Mutations in a nanobody designed against a DUF4258 domain-containing protein

The target is a DUF4258 domain-containing protein, or possibly one domain of it: MKVGDVVSEALDFGVDWEEAERMDQTQRGVIFSKSKGLFHVLWFDTQESSSRTDYWARSKSVRVINENR

The starting binder is a nanobody, numbered sequentially along its chain: QVQLQESGGGLVQAGGSLRLSCTYSGQTSGLKFLGWFRQAPGKERETVATINIGNGRTQYADAVKGRFTISRDNAKDTVYLEMNSLKPEDTAVYYCASVSLLSSSSATLNWGQGTQVTVSS

The predicted pose of the binder on its target:
């Protein structure tokens, strides 16, 4: 997961992304910046940014949804 | 798909100014963000500035705040990066990028080919 990646996350962390997507319980954002241990995400619909951990990035609750670059 | 073409790069002295342009075309109906990214040799690509298409809100990397300005001209389908007070550390290939949402689970990220900015001391 890198700067410029577009992500979709389950609104409830711990929920499998595919289940959340089927229930329309996801949000989308772009990785705006990366510092050691944290990904900074700019969320499209809210226009808010959040910090996310490497644990989150490897979880079942999030997926990169842009296939290339 | 959105097609992107950058222009305006070049060689400039430290303290100088430069304006980059990026024209976008194609399937723009799902377009959510336009932005400028840069990559210096041996470094990871980093975000410089973004603009939200719907509300015009902008975001900047800390390293460029107060020196760089992103703007968009809707009539020309063009996004700009105005760079002032340039430093040698700003030397990089600058990429224009777009994000379009196709559905709740699908997005398209498009990149231009890049334009070189070199800032001499």
């Amino acid at each position: 997961m890198k700067v410029g990646d577009v992500v979709s996350e389950a609104l409830d962390f711990g929920v499998d992304w595919e289940e959340a997507e089927r229930m329309d319980q996801t949000q989308r954002g772009v990785i705006f910046s990366k510092s050691k241990g944290l990904f900074h995400v700019l969320w499209f619909d809210t226009q808010e940014s959040s910090s996310r951990t490497d644990y989150w990035a490897r979880s079942k609750s999030v997926r990169v949804i842009n296939e290339n670059r | 798909q959105v097609q992107l073409q950058e222009s305006g790069g070049g060689l400039v002295q430290a303290g100088g100014s430069l304006r980059l342009s990026c024209t976008y075309s194609g399937q723009t109906s799902g377009l959510k963000f336009l932005g400028w990214f840069r990559q210096a040799p041996g470094k990871e690509r980093e975000t410089v500035a973004t603009i939200n298409i719907g509300n015009g809100r902008t975001q900047y990397a800390d390293a460029v705040k107060g020196r760089f300005t992103i703007s968009r001209d809707n009539a020309k389908d063009t996004v700009y990066l105005e760079m002032n007070s340039l430093k040698p550390e700003d030397t990089a290939v600058y990429y224009c990028a777009s994000v379009s949402l196709l559905s709740s689970s699908s997005a398209t990220l498009n990149w231009g080919q890049g334009t070189q900015v070199t800032v001499s001391s």

All structures and binding outcomes described here come from computation, and none has been measured.

The first candidate carries S104K in the binder's CDR3 and ranks about level with the starting design. Serine hydrogen-bonds to target E21, whereas lysine lies against target R28 and forms a backbone hydrogen bond with it. Binder N55 and S103 also gain hydrogen bonds, to target Q47 and R28 respectively. These exchanges appear to cancel out, and the starting sequence remains the working design.

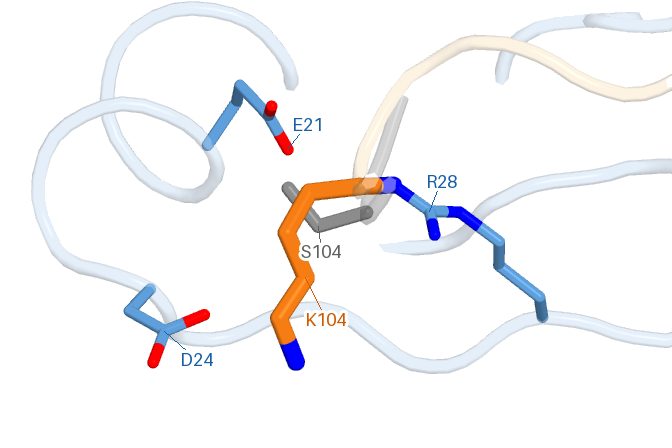
S104K is shown near target E21, D24 and R28, with the old side chain gray, the new one orange and target residues blue. Throughout, dashed lines are the polar contacts of just the one model drawn; only those that persist from model to model count as bonds in the text.

Pairing N52H in CDR2 with S103R in CDR3 is predicted to be harmful. Binder N52 originally touches and hydrogen-bonds to target Q47, while S103 only grazes target R28. The candidate has no reliably modelled binding position, so its contacts cannot explain the result. An arginine beside R28 could be repelled, but neither mutation can be singled out.

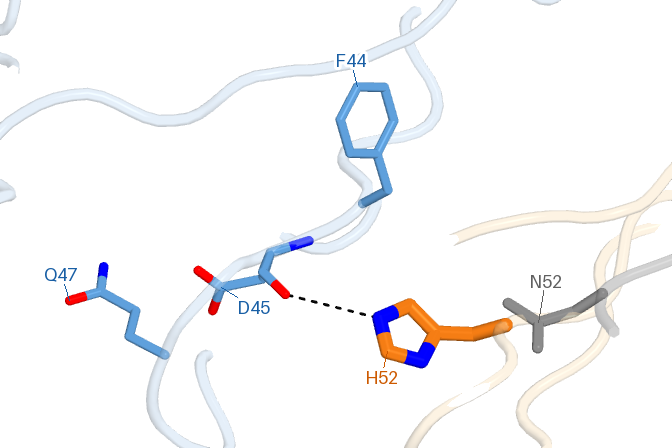
N52H is shown with target F44, D45 and Q47.

With F33Y in CDR1 and S105Y in CDR3, the modelled interface deteriorates. In the working design, F33 rests on target L42 and F44, and S105 on target W17. The mutations add a hydroxyl at a nonpolar contact and a large ring in place of a small serine. Either might fit poorly, but the placement of this candidate is too uncertain to say.

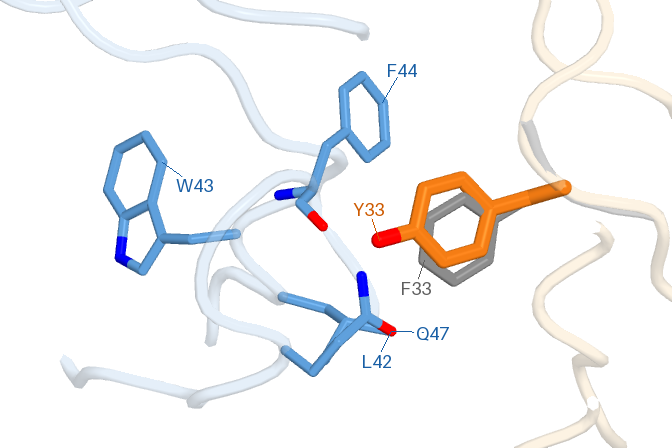
F33Y, overlaid on the earlier design's pose, is shown with target L42, W43, F44 and Q47.

S104A is predicted to be harmless, though it brings no advantage and is not kept. Alanine gives up the hydrogen bond to target E21 and only brushes its neighbors, while binder F33 gains contact with target V30. Together with S104K, this suggests that the bond to E21 is dispensable.

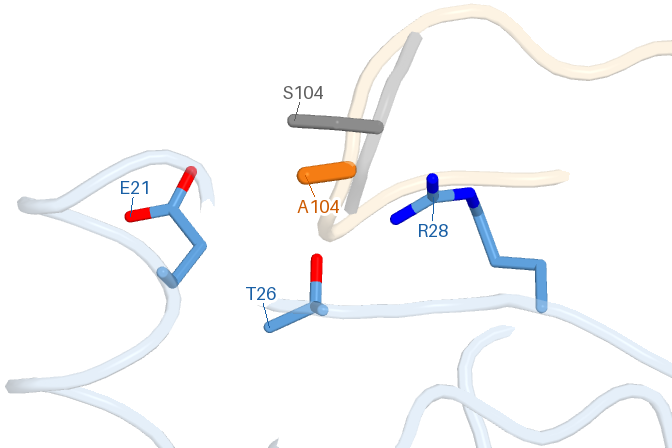
S104A is shown with target E21, T26 and R28.

A candidate combining F33E and S104F ranks lower than the working design. It replaces the ring against target L42 and F44 with a charged group, and the serine bonded to target E21 with a bulky ring. Burying a carboxylate among nonpolar side chains is usually costly, but no dependable complex emerges, and the two effects cannot be separated.

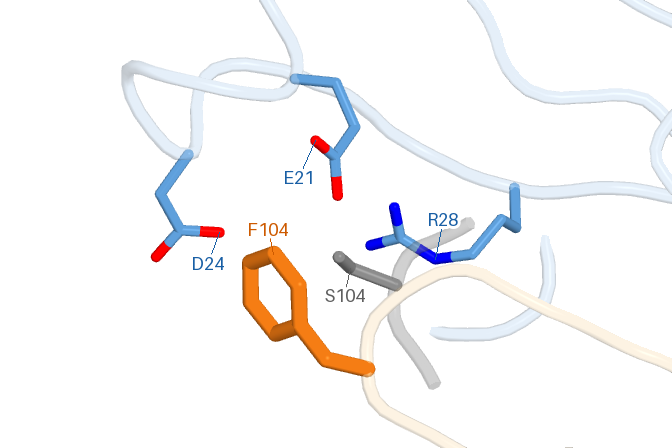
S104F, overlaid on the earlier design's pose, is shown with target E21, D24 and R28.

N52I alone is predicted to be helpful and enters the working design. Isoleucine loses asparagine's hydrogen bond to target Q47 but still touches that residue, and it also reaches target L42 and F44. Covering this hydrophobic pair is probably worth more than the polar bond. Nearby, binder F33 trades target L42 for V30, and binder Q59 gains a hydrogen bond to target S49, while binder L109 leaves target G4.

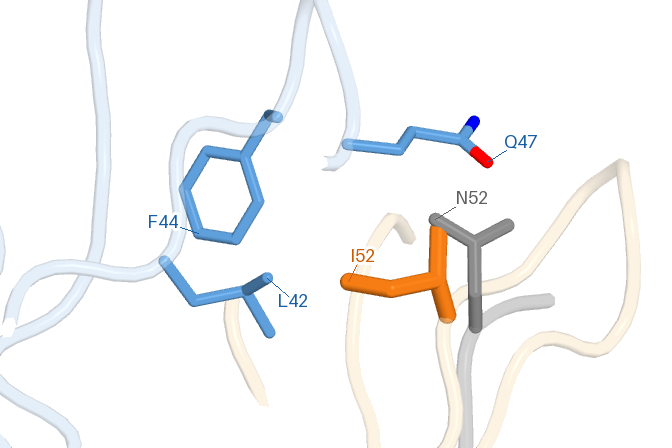
N52I is shown with target L42, F44 and Q47.

The CDR3 mutation L101F is inferior by the score. Leucine contacts target F44, and phenylalanine contacts both F44 and R28. However, binder K32 loses target F44, binder A107 loses target V6, and the bond from binder Q59 to target S49 disappears. The larger ring may gain its own contact at its neighbors' expense.

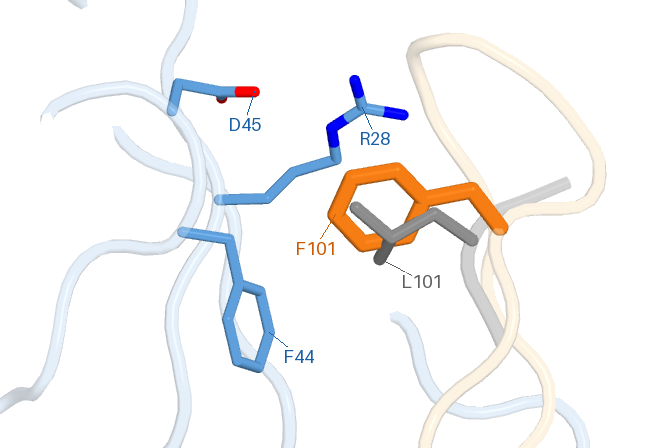
L101F is shown with target R28, F44 and D45.

A107W, also in CDR3, is expected to hurt. Alanine sits against target V6 and I65, and its backbone pairs with the backbones of target I65 and E67. Tryptophan reaches target R28, F44 and I65, but that pairing gives way to a backbone hydrogen bond with N66, and the binder shifts. A new salt bridge between binder E44 and target K34 comes with losses at binder Q59, L101 and S104. A small side chain seems to let the two backbones align.

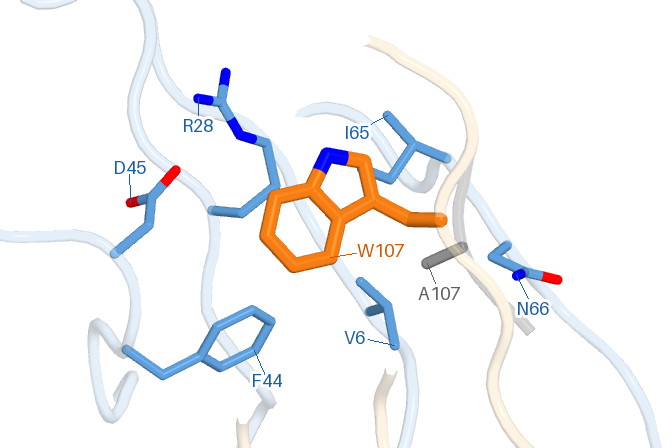
A107W is shown with target V6, R28, F44, D45, I65 and N66.

F33E together with the CDR3 mutation T108G ranks far lower. In the working design, F33 covers target V30 and F44, whereas T108 hardly meets target E67. No trustworthy arrangement is obtained for the candidate. Both candidates containing F33E fare poorly, consistent with a need for a nonpolar ring, although glycine could also loosen the loop.

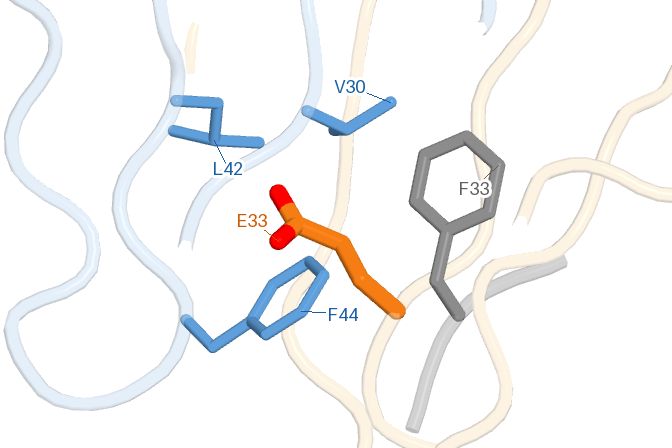
F33E is shown with target V30, L42 and F44.

With T50M in CDR2 and L109S in CDR3, the modelled interface improves greatly, and both mutations are carried forward. Threonine touches only target F32, while the longer, flexible methionine spans target V30, F32 and L42. At binder position 109, leucine's contact with target N66 and backbone hydrogen bond to N68 are replaced by a hydrogen bond from serine to N66. Binder R57 also gains bonds to target S49 and the backbone of E48, while binder Q59 loses its bond to S49. Fuller hydrophobic coverage and a better polar match may both contribute, since neither mutation is tested alone.

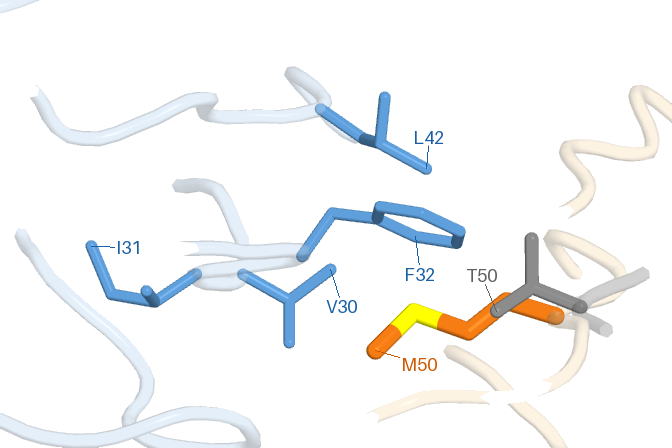
T50M is shown with target V30, I31, F32 and L42.

The CDR2 mutation R57T is predicted to be harmful. Arginine lies along target Q47 and hydrogen-bonds to target S49 and the backbones of Q47 and E48. Threonine manages only a hydrogen bond to Q47, and binder Q59 loses target H40 and L42. The shorter side chain apparently cannot bridge this stretch of the target.

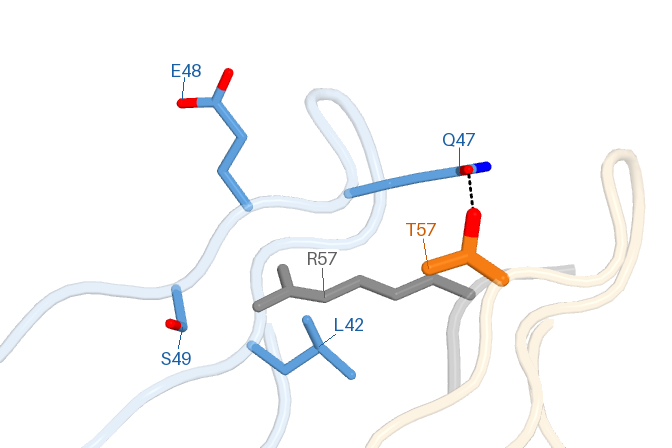
R57T is shown with target L42, Q47, E48 and S49.

R57S ranks far below the working design. Serine makes none of arginine's hydrogen bonds and scarcely reaches target Q47. A new bond from binder N55 to Q47, also seen with threonine, does not compensate. Both substitutions point to the value of arginine's length and multiple hydrogen-bond donors.

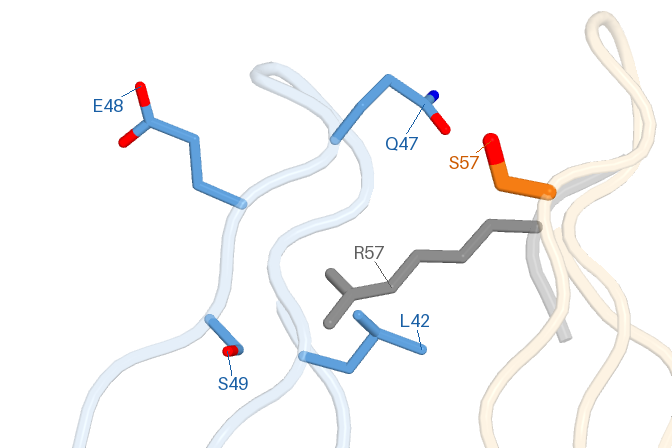
R57S is shown with target L42, Q47, E48 and S49.

L101E is superior by the score and joins the working design. Leucine at this stage simply leans on target R28, and glutamate preserves that contact while adding a salt bridge. Binder S104 gains a backbone hydrogen bond with target S8, and the backbone of binder S109 pairs with that of target E67. Given the result for phenylalanine, this position seems to benefit from complementary charge more than from bulk.

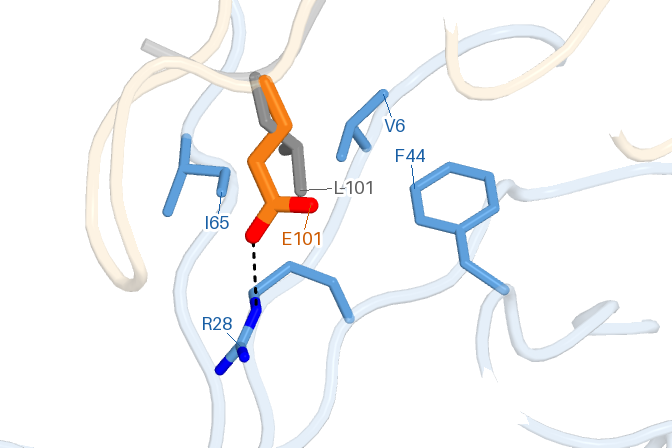
L101E is shown with target V6, R28, F44 and I65.

On introducing V99L in CDR3, the modelled interface deteriorates sharply. Valine sits against target V6, whereas leucine makes only glancing contact with V6 and F44. Binder I52 loses target F44, and binder R57 loses its bond to the backbone of target E48. Valine's compact shape may fit better, although the contacts only partly explain so large a drop.

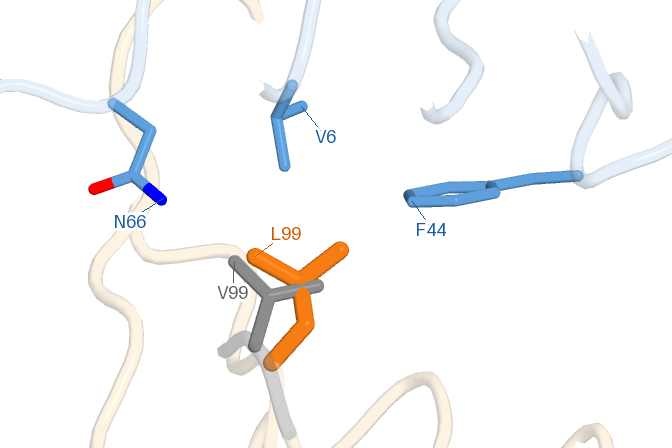
V99L is shown with target V6, F44 and N66.

The combination of V99F and S109D is expected to hurt. Phenylalanine extends beyond target V6 to G4, V30 and F44. Aspartate touches target V6 but lacks serine's bonds to target N66 and the backbone of E67. The binder shifts, again losing the contact of its I52 with target F44 and the bond from its R57 to target E48. Added bulk or an acid near E67 could be responsible.

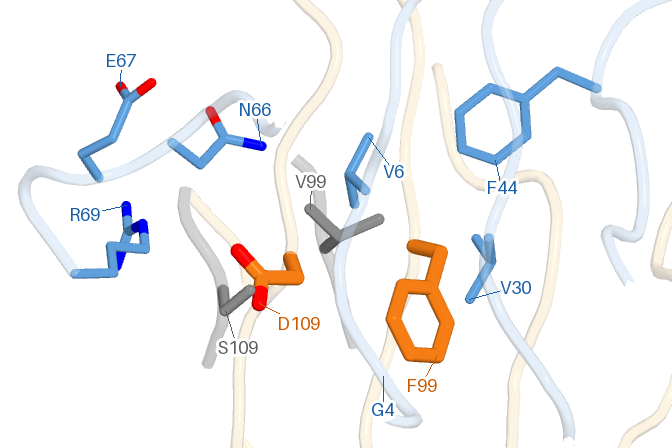
V99F and S109D are shown with target G4, V6, V30, F44, N66, E67 and R69.

The reversion I52N ranks far lower than the working design. Asparagine recovers its hydrogen bond to target Q47 but abandons target L42 and F44. Other binder residues move onto that pair, yet binder R57 loses its bond to target E48, and binder E101 lies less closely against target R28. This supports the earlier inference that position 52 favors a hydrophobic side chain.

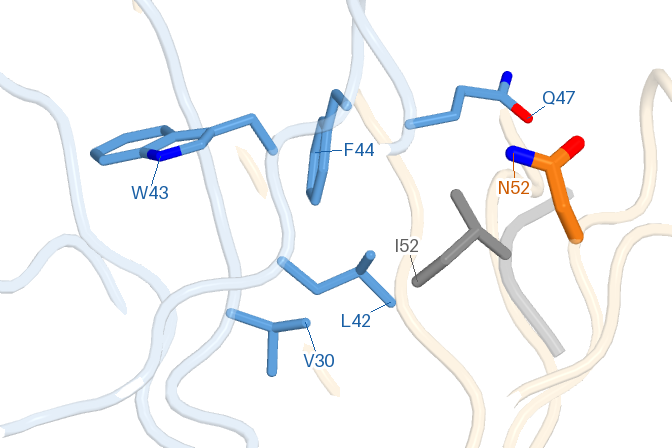
I52N is shown with target V30, L42, W43, F44 and Q47.

The best design overall carries T50M, N52I, L101E and L109S. It ranks far higher than the start, and its interface is predicted with confidence: QVQLQESGGGLVQAGGSLRLSCTYSGQTSGLKFLGWFRQAPGKERETVAMIIIGNGRTQYADAVKGRFTISRDNAKDTVYLEMNSLKPEDTAVYYCASVSELSSSSATSNWGQGTQVTVSS

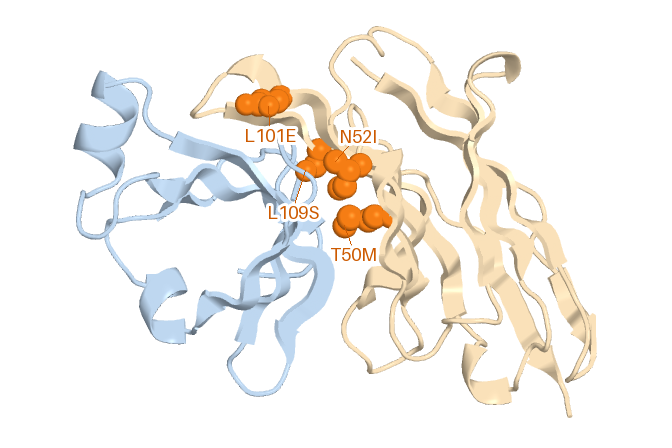
The final complex is shown with the target pale blue, the binder pale orange and the side chains that differ from the start as orange spheres.

The predictions favor a binder that covers the target's hydrophobic V30, F32, L42 and F44 with nonpolar side chains, here F33, M50 and I52. Around this patch, they favor a long hydrogen-bond donor at binder position 57 for the backbones of target Q47 and E48, and an acid at 101 opposite target R28. Compact residues suit CDR3: valine at 99 against target V6, alanine at 107 for backbone pairing with target I65 and E67, and serine at 109 beside target N66. The support for M50 and S109 is joint, and binder position 104 tolerates alanine or lysine. The predictions disfavor extra bulk at 99 or 107, an aromatic ring at 101, a short residue at 57 and asparagine at 52. Replacing binder F33 also looks risky, although it is never tested alone.